Student: The target is an AbrB/MazE/SpoVT family DNA-binding domain-containing protein from Bacteroidota, with this sequence: MEKMTIKNKRLKMSPGGVVTLNVATRKALGMKVNEPANVSVTVDDNCIVINGNLEADKKTWRVSKSGQLVINAEAKELLSKNEHRHYWVMLDDNKREARLMPY

The starting minibinder is: SEDQEALADVLFYLIDGLEEAAKGLVQDPNQIVDQQQNYKLPNSKYAAKYNEAKAIAEKGIKEGTKKALKKYAKKLKKLAKEVAELEDDQ

Predicted complex (target, then binder):
């Protein structure tokens, strides 16, 4: 990642595997205010990578109008390593990307 | 309780999804339910309410009209109140 910013202190994943993306994260992904959007979600080397640039014929994930994203089992396991389920967010507005990293 | 939190999150996710679909803002309404994976299984105490929530959302999506989606979003809100009032302490 050439350019990343930390916009938030710690965020927590709910016990059910829901992460709530704050406004700064949603804006970095290219989402409109109070509207849902589709994103890609992958796990890459101890990091959950969320991207707002969609590829044709690839599965996408809905971020709700309030920022809720239900992550898959692989991503849930990653954030469950710490009993508090906290993570950090690194944003790259140029790439429409958010990286969620466990403590 | 963790199971109540997990179920409440699912309910809010489904409620938002039906309301968004009612406004024509959801590209693929099936995502609202299909992306609720079994990774967040409540214990058996909450399993029936979890299945009820999914069934309500699926019915709204299958009917697909703005009126139906709003109706079933209201049903999910009522269920969310029921879940919030459940007690784990026996």
């Amino acid at each position: 990642m050439e350019k990343m910013t930390i916009k938030n202190k710690r965020l927590k994943m709910s016990p059910g595997g829901v992460v709530t993306l704050n406004v700064a994260t949603r804006k970095a992904l290219g989402m409109k205010v109070n509207e849902p959007a589709n994103v890609s979600v992958t796990v890459d080397d101890n990091c959950i990578v969320i991207n707002g640039n969609l590829e044709a014929d690839k599965k996408t994930w809905r971020v709700s109008k309030s920022g809720q994203l239900v992550i898959n089992a692989e991503a849930k396991e990653l954030l469950s390593k710490n009993e508090h389920r906290h993570y950090w967010v690194m944003l790259d507005d140029n790439k429409r990307e958010a990286r969620l990293m466990p403590y | 309780s963790e199971d109540q939190e997990a179920l409440a999150d699912v309910l809010f996710y489904l409620i938002d999804g039906l309301e968004e679909a009612a406004k024509g803002l959801v590209q693929d309404p099936n995502q609202i339910v299909d992306q609720q994976q079994n990774y967040k299984l409540p214990n058996s105490k909450y399993a029936a309410k979890y299945n009820e929530a999914k069934a309500i959302a699926e019915k709204g999506i299958k009917e697909g009209t703005k009126k139906a989606l709003k109706k079933y979003a209201k049903k999910l809100k009522k269920l969310a109140k029921e879940v919030a009032e459940l007690e784990d302490d026996q």

Where do they meet?

Tutor: The binder's first helix lies along target strands and loops, including Val18, Arg62, Lys65 and Gln68, while its second helix meets the target's Asn38 and Thr60. Every structure and binding effect here is a computational prediction, not a measurement. Replacements are always in the binder, and each variant is compared with the parent, the best design so far.

Student: Is the Glu2Lys, Leu25His, Gln31Asn, Ile32Ala variant predicted to be a poorer binder than the starting parent?

Tutor: Yes, much poorer, with no reliable pose. In the parent, Glu2 rests on target Pro15 and Leu25 on Pro36, Gln31 hydrogen-bonds to Asn38 and Thr60, and Ile32 lies against Arg62. The shorter asparagine and alanine may fall short of those partners.

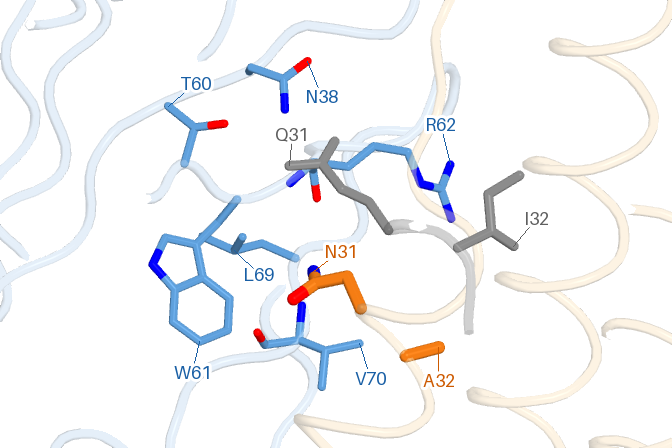
Gln31Asn and Ile32Ala overlaid on the parent's pose near target Asn38, Thr60 and Arg62, with old side chains gray, new ones orange and target residues blue. In every panel, a dashed line is a polar contact in that particular model; the text counts only contacts that most of the models share.

Student: True or false: Ala6Leu, Asp16Thr, Glu20Trp and Tyr39Gln give looser predicted binding.

Tutor: True, far looser, and the placement becomes uncertain. The parent's Asp16 hydrogen-bonds to target Ser66, while Glu20 forms a salt bridge with Arg62 and bonds to Lys65's backbone. Losing both acids beside these basic residues is a plausible cause.

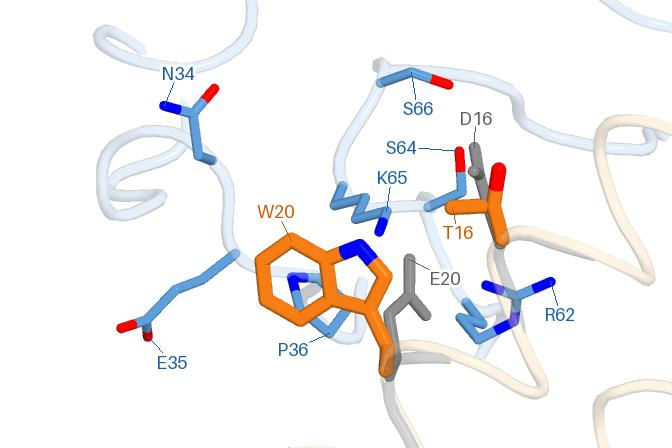
Glu20Trp and Asp16Thr overlaid near target Arg62, Lys65 and Ser66.

Student: Do Glu5Tyr, Asp9Gln, Leu25Ile and Lys40Tyr strengthen the modelled hold?

Tutor: No, it weakens. Gln9 stays against target Val18 and gains a backbone hydrogen bond with Gln68, but lacks Asp9's bond to Ser14. Tyr5 has no steady partner, Ile25 keeps Pro36, and Tyr40 reaches Pro15. The gains apparently do not cover the losses.

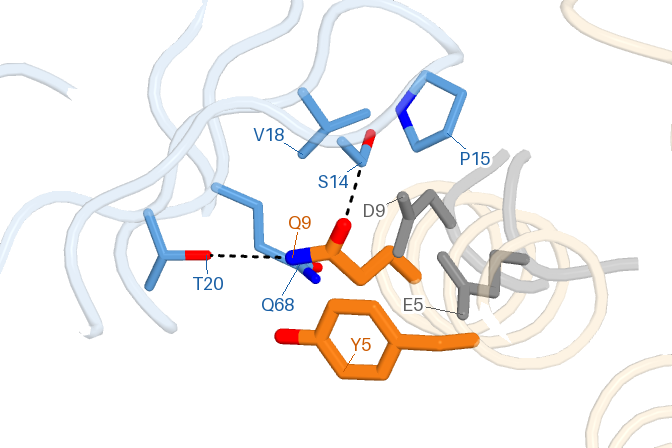
Asp9Gln and Glu5Tyr near target Ser14, Pro15 and Val18.

Student: Is the Phe12Val, Tyr13Arg, Glu20Arg, Lys40Ile variant expected to be a poorer binder?

Tutor: Yes, by a wide margin, with no convincing pose. The parent's Tyr13 lies against target Arg62, Gln68 and Val70 and makes backbone hydrogen bonds there. Its ring is lost, and both new arginines would bring positive charge toward Arg62.

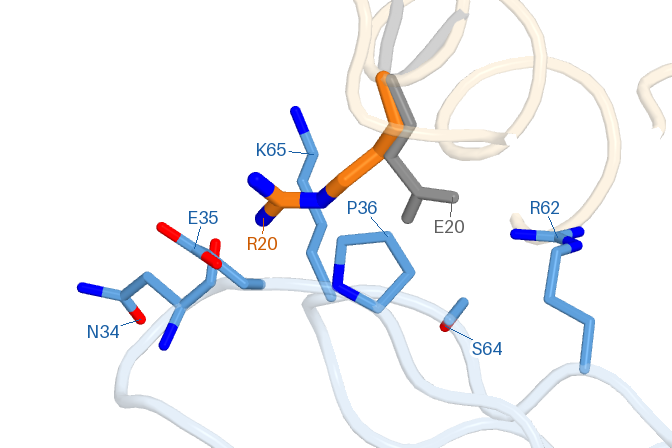
Glu20Arg overlaid near target Arg62, Ser64 and Lys65.

Student: True or false: Glu2Gln, Glu5Arg, Asp16Ala and Gln31Ile loosen predicted binding.

Tutor: True, greatly, leaving no trustworthy pose. Alanine cannot supply Asp16's side-chain hydrogen bond to target Ser66, nor isoleucine Gln31's bonds to Asn38 and Thr60. Either loss could matter.

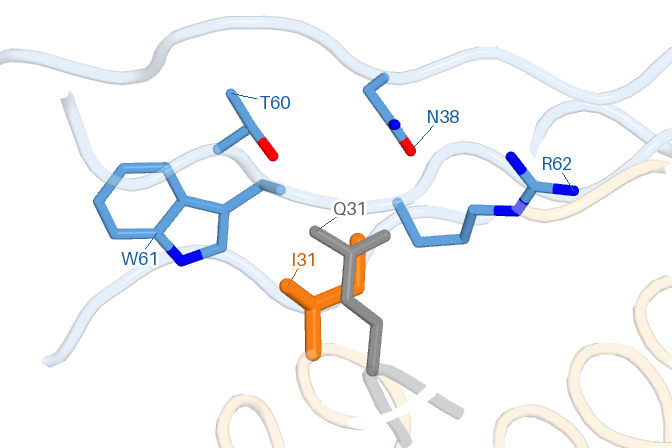
Gln31Ile near target Asn38 and Thr60.

Student: Do Phe12Arg, Tyr13Glu, Glu20Gln and Tyr39Arg strengthen the computed grip?

Tutor: No, it becomes far weaker, and the binder has no clear position. Glu13 offers no ring to cover target Val70, and Gln20 keeps glutamate's shape without the charge that pairs with Arg62. Phe12 and Tyr39 only graze the target, so I suspect them less.

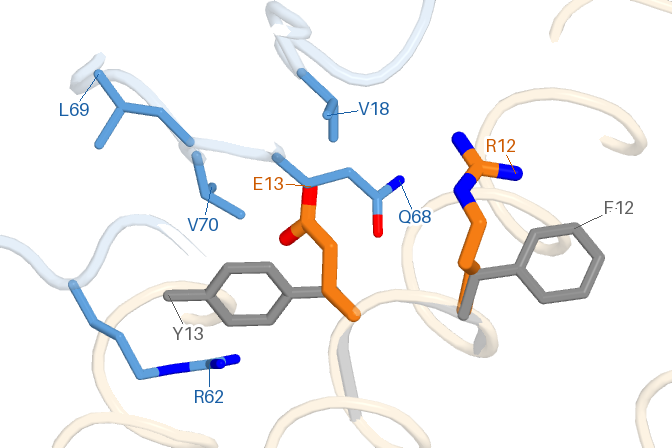
Tyr13Glu and Phe12Arg overlaid near target Arg62, Gln68 and Val70.

Student: Is the Phe12Lys, Gln27Pro, Tyr39Phe, Tyr50Phe variant a poorer binder in the prediction?

Tutor: No, an equivalent one, so the parent stays. Lys12 settles against target Gln68, which Phe12 only brushes, and Phe39 meets Gly16, whereas Tyr39 grazes Lys76. Position 27 still skims Asn38, and 50 has no steady partner. These peripheral positions seem to have some latitude.

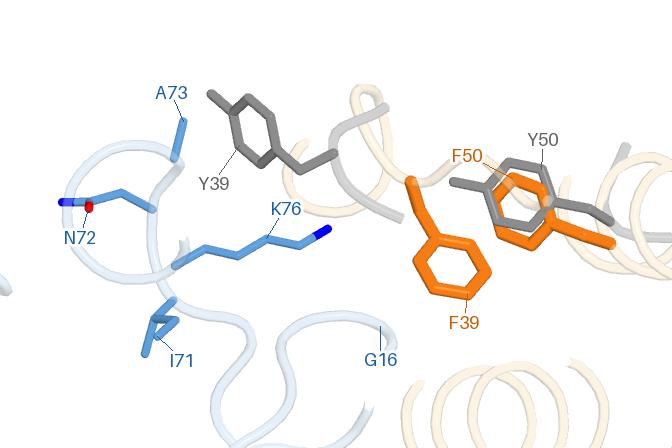
Tyr39Phe and Tyr50Phe with target Gly16 and Lys76.

Student: True or false: Glu2Lys, Glu5Asn, Gly17Ala and Leu25Ile reduce predicted binding.

Tutor: True, sharply, with no dependable pose. The parent's Glu2 and Glu5 sit by target Pro15, and its Gly17, in the first helix, just touches Arg62. Even a methyl group might crowd that spot, though the contacts do not settle the cause.

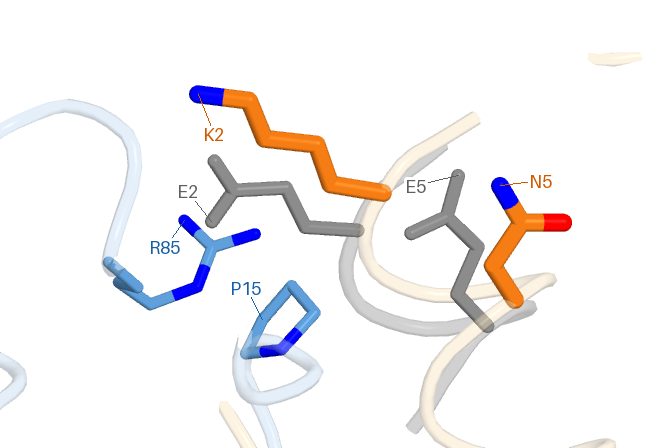
Glu2Lys and Glu5Asn near target Pro15 and Arg85.

Student: Do Asp9Asn, Glu19Gln, Leu25Glu and Tyr39Thr strengthen the modelled hold?

Tutor: No, it gets much weaker. Asn9 keeps target Val18 but loses the Ser14 hydrogen bond, and Gln19 makes a hydrogen bond to Lys65 where Glu19 has a salt bridge. Glu25 still meets Pro36, and Thr39 touches Gly16. Neutralizing the helix's acids may be the cost.

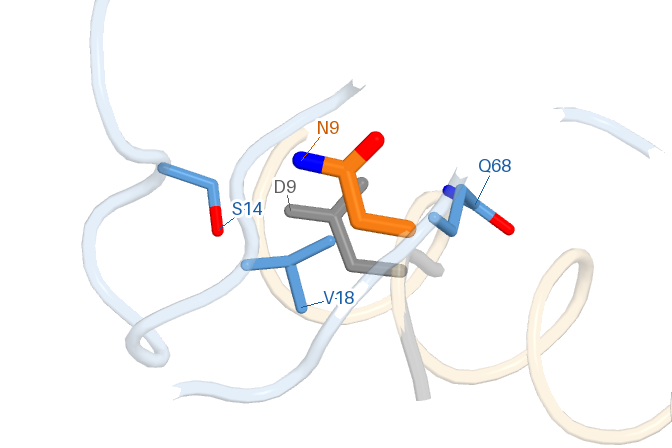
Asp9Asn near target Ser14, Val18 and Gln68.

Student: Is the Glu2Ser, Asp16Asn, Gly17Phe, Gln35His variant predicted to be a poorer binder?

Tutor: Yes, far poorer, and its pose is unresolved. The parent's Gln35, in the second helix, lies on target Trp61 and hydrogen-bonds to the backbone of Thr60 and Arg62. Histidine may not reproduce that geometry, while Phe17 adds considerable bulk and Asn16 removes a charge beside Lys65.

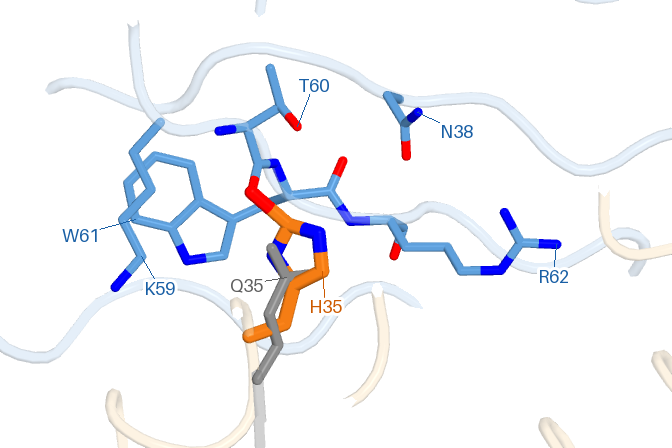
Gln35His near target Thr60, Trp61 and Arg62.

Student: True or false: Ala8Ile, Phe12Asp, Gly17Glu and Gln27Asn loosen computed binding.

Tutor: True, severely, with no credible placement. None of these positions does more than graze the target in the parent, so lost contacts explain little. Glu17 might seem suited to target Arg62, but there may be no room for it.

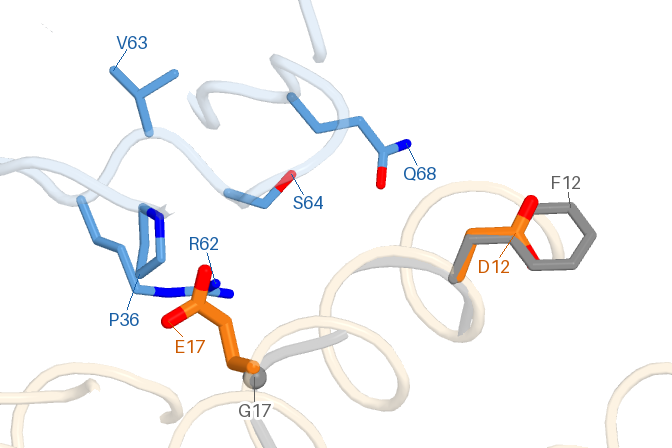
Gly17Glu and Phe12Asp overlaid near target Arg62, Ser64 and Gln68.

Student: Do Ala8Ile, Gln27Glu, Tyr39Glu and Ser44Pro strengthen predicted binding?

Tutor: No, it falls steeply, even though Glu39 gains a salt bridge with target Lys76. Glu27 loses a faint touch on Asn38, and positions 8 and 44 have no steady partner before or after. The contacts do not explain the drop; proline might disturb the binder's own loop.

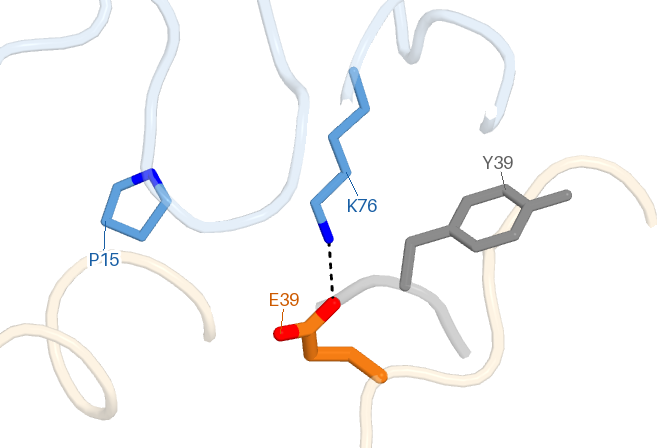
Tyr39Glu near target Pro15 and Lys76, with the parent laid onto the variant's pose.

Student: Is the Gly17Glu, Ala21Leu, Ser44Pro, Ala53Gly variant expected to be a poorer binder?

Tutor: Yes, much poorer, without a settled pose. Of these positions, only Gly17 touches the target in the parent, at Arg62. Crowding there is possible, as is damage to the fold, since glycine at 53 could loosen the third helix.

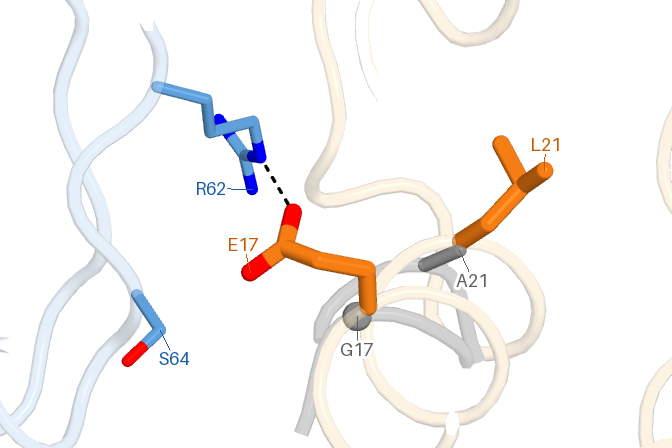
Gly17Glu and Ala21Leu near target Arg62 and Ser64.

Student: True or false: Leu25Gln, Gln27Asn, Tyr39Phe and Lys40Phe give looser modelled binding.

Tutor: True, it is looser. Gln25 keeps target Pro36, Phe39 meets Gly16, Asn27 loses the light Asn38 contact, and Phe40 finds no partner. These modest shifts offer no clear cause.

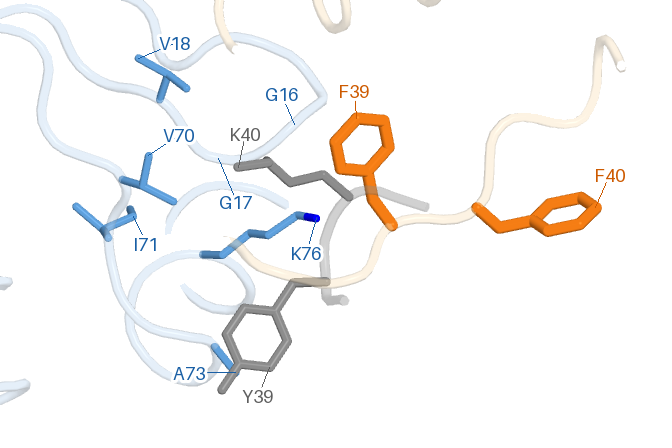
Tyr39Phe and Lys40Phe near target Gly16 and Lys76.

Student: Do Val10Ala, Gly17Glu, Gln37Asn and Ser44Pro strengthen the computed hold?

Tutor: No, it is far weaker, with no reliable pose. The parent's Val10, Gln37 and Ser44 lack steady target contacts. Gly17Glu, beside target Arg62, and Ser44Pro again accompany a large loss, but neither is tested alone.

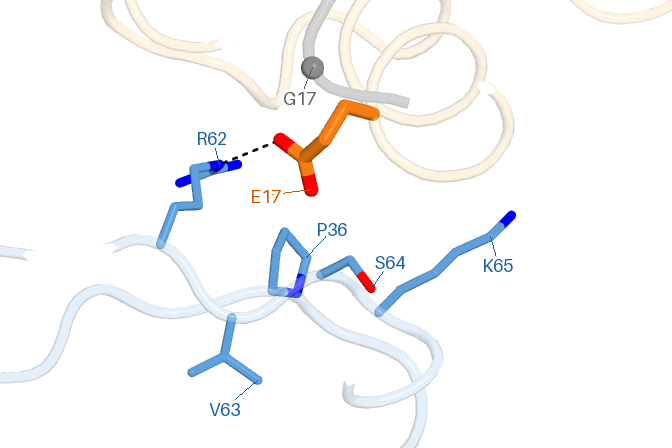
Gly17Glu near target Pro36, Arg62 and Ser64.

Student: Is the Ala6Gly, Phe12Lys, Leu25Gln, Asn51Lys variant predicted to be a poorer binder?

Tutor: No, a better one, and it becomes the parent with all four replacements. The binder's Lys12 rests on target Gln68, and Gln25 keeps Pro36. Gly6 only skims Ser14 and Pro15, where Ala6 sits against Pro15, and Lys51 has no steady partner. Elsewhere, Glu2 gains a salt bridge with the target's own Lys12, Asp9 leans on Ser14, and the binder's Asn38 makes a backbone hydrogen bond with Lys76. A small repositioning may be responsible, but no single replacement earns the credit.

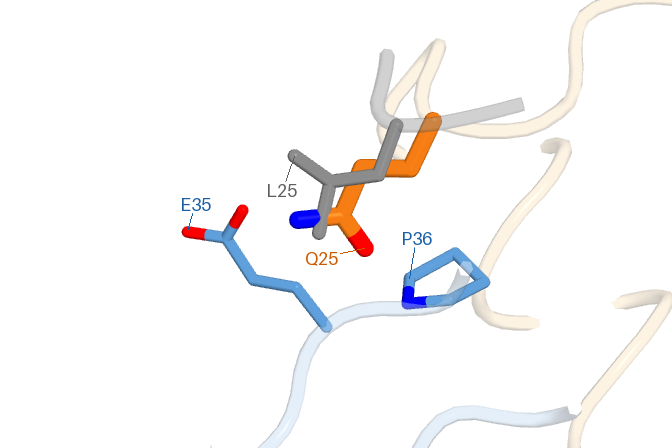
Leu25Gln near target Glu35 and Pro36.

Student: True or false: Glu2Lys, Gly6Pro, Val10Ile and Lys23Ala loosen predicted binding relative to this parent.

Tutor: False; it tightens, and all four carry forward. The larger Ile10 sits against target Val18, which Val10 only brushes, and Ala23 removes a positive charge near Lys65. Both plausibly help. Pro6 still skims Ser14 and Pro15. Lys2 gives up Glu2's salt bridges with target Lys12 and Arg85, but Asp3 now pairs with Arg85, and Glu5 hydrogen-bonds to Ser14 and Gly16's backbone. These gains apparently also offset the backbone bonds that Asp9 and Tyr13 lose with Gln68.

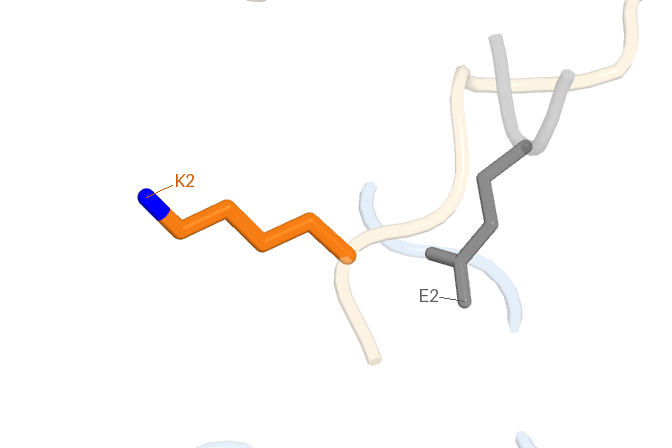
Glu2Lys, with the previous parent laid onto the new pose and no target residue close enough to draw.

Student: Do Gly17Glu, Gln25His, Gln31Ser and Gln35Phe strengthen the new parent's modelled hold?

Tutor: No, it weakens greatly, and the pose becomes uncertain. Serine is probably too short for Gln31's bonds to target Asn38 and Thr60, and phenylalanine lacks the amide with which Gln35 binds the target's backbone. Glu17 may again crowd Arg62.

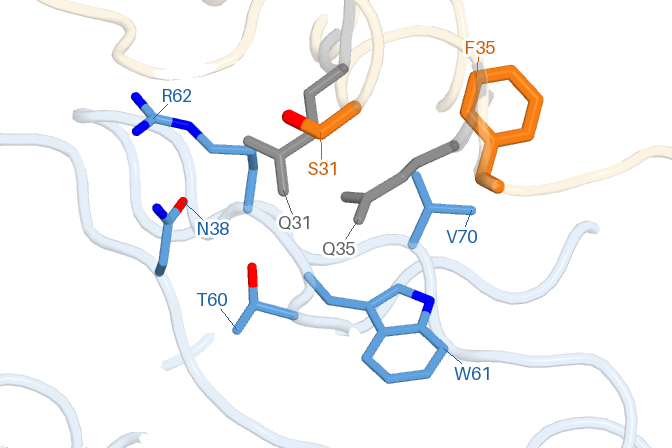
Gln35Phe and Gln31Ser near target Asn38, Thr60 and Trp61.

Student: Is the Ser1Leu, Glu5Gln, Asp16Asn, Glu20Leu variant expected to be a poorer binder?

Tutor: Yes, far poorer, with no convincing placement. In this parent, Glu5 bonds to target Ser14, Asp16 to Ser64 and Ser66, and Glu20 pairs with Arg62. Leucine cannot form that salt bridge, and the amides may be weaker hydrogen-bond acceptors than the acids they replace.

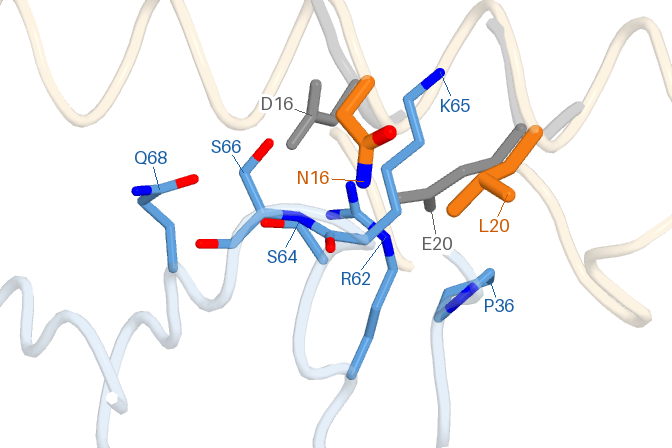
Asp16Asn and Glu20Leu overlaid near target Arg62, Ser64 and Ser66.

Student: Which design comes out best overall?

Tutor: The one carrying Glu2Lys, Ala6Pro, Val10Ile, Phe12Lys, Lys23Ala, Leu25Gln and Asn51Lys. It is predicted to bind far better than the start, with a confidently modelled interface. Its sequence is: SKDQEPLADILKYLIDGLEEAAAGQVQDPNQIVDQQQNYKLPNSKYAAKYKEAKAIAEKGIKEGTKKALKKYAKKLKKLAKEVAELEDDQ

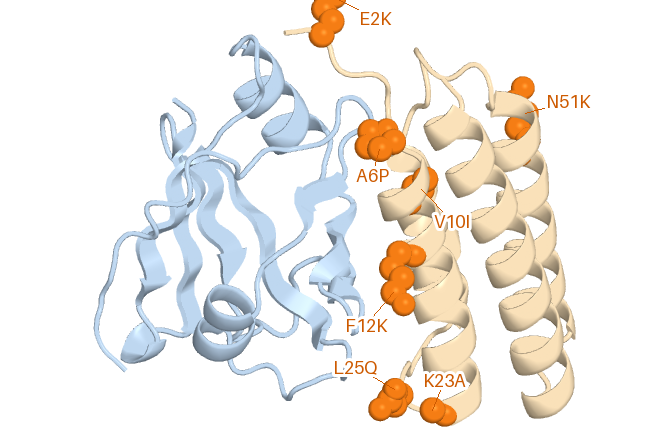
The final complex, with the target pale blue, the binder pale orange and side chains that differ from the start as orange spheres.

Student: What does this target want from a binder?

Tutor: The predictions favor a first helix with acids at 16, 19 and 20 facing the target's Arg62 to Ser66 stretch, and tyrosine at 13 against Arg62, Gln68 and Val70. On the second helix they favor glutamines at 31 and 35 for hydrogen bonds to Asn38 and the Thr60 to Arg62 backbone, with Ile32 against Arg62. Asp9 and Ile10 cover target Val18, while Asp3 and Glu5 engage Arg85 and the Ser14 loop. Positions 12 and 25 accept long polar side chains.

They disfavor removing the first helix's acids, ring or glycine at 17, replacing the second helix's glutamines at 31 and 35, and putting proline at 44. Extra positive charge near target Arg62 or Lys65 also looks unhelpful. Because replacements always come in groups, each of these preferences remains an inference.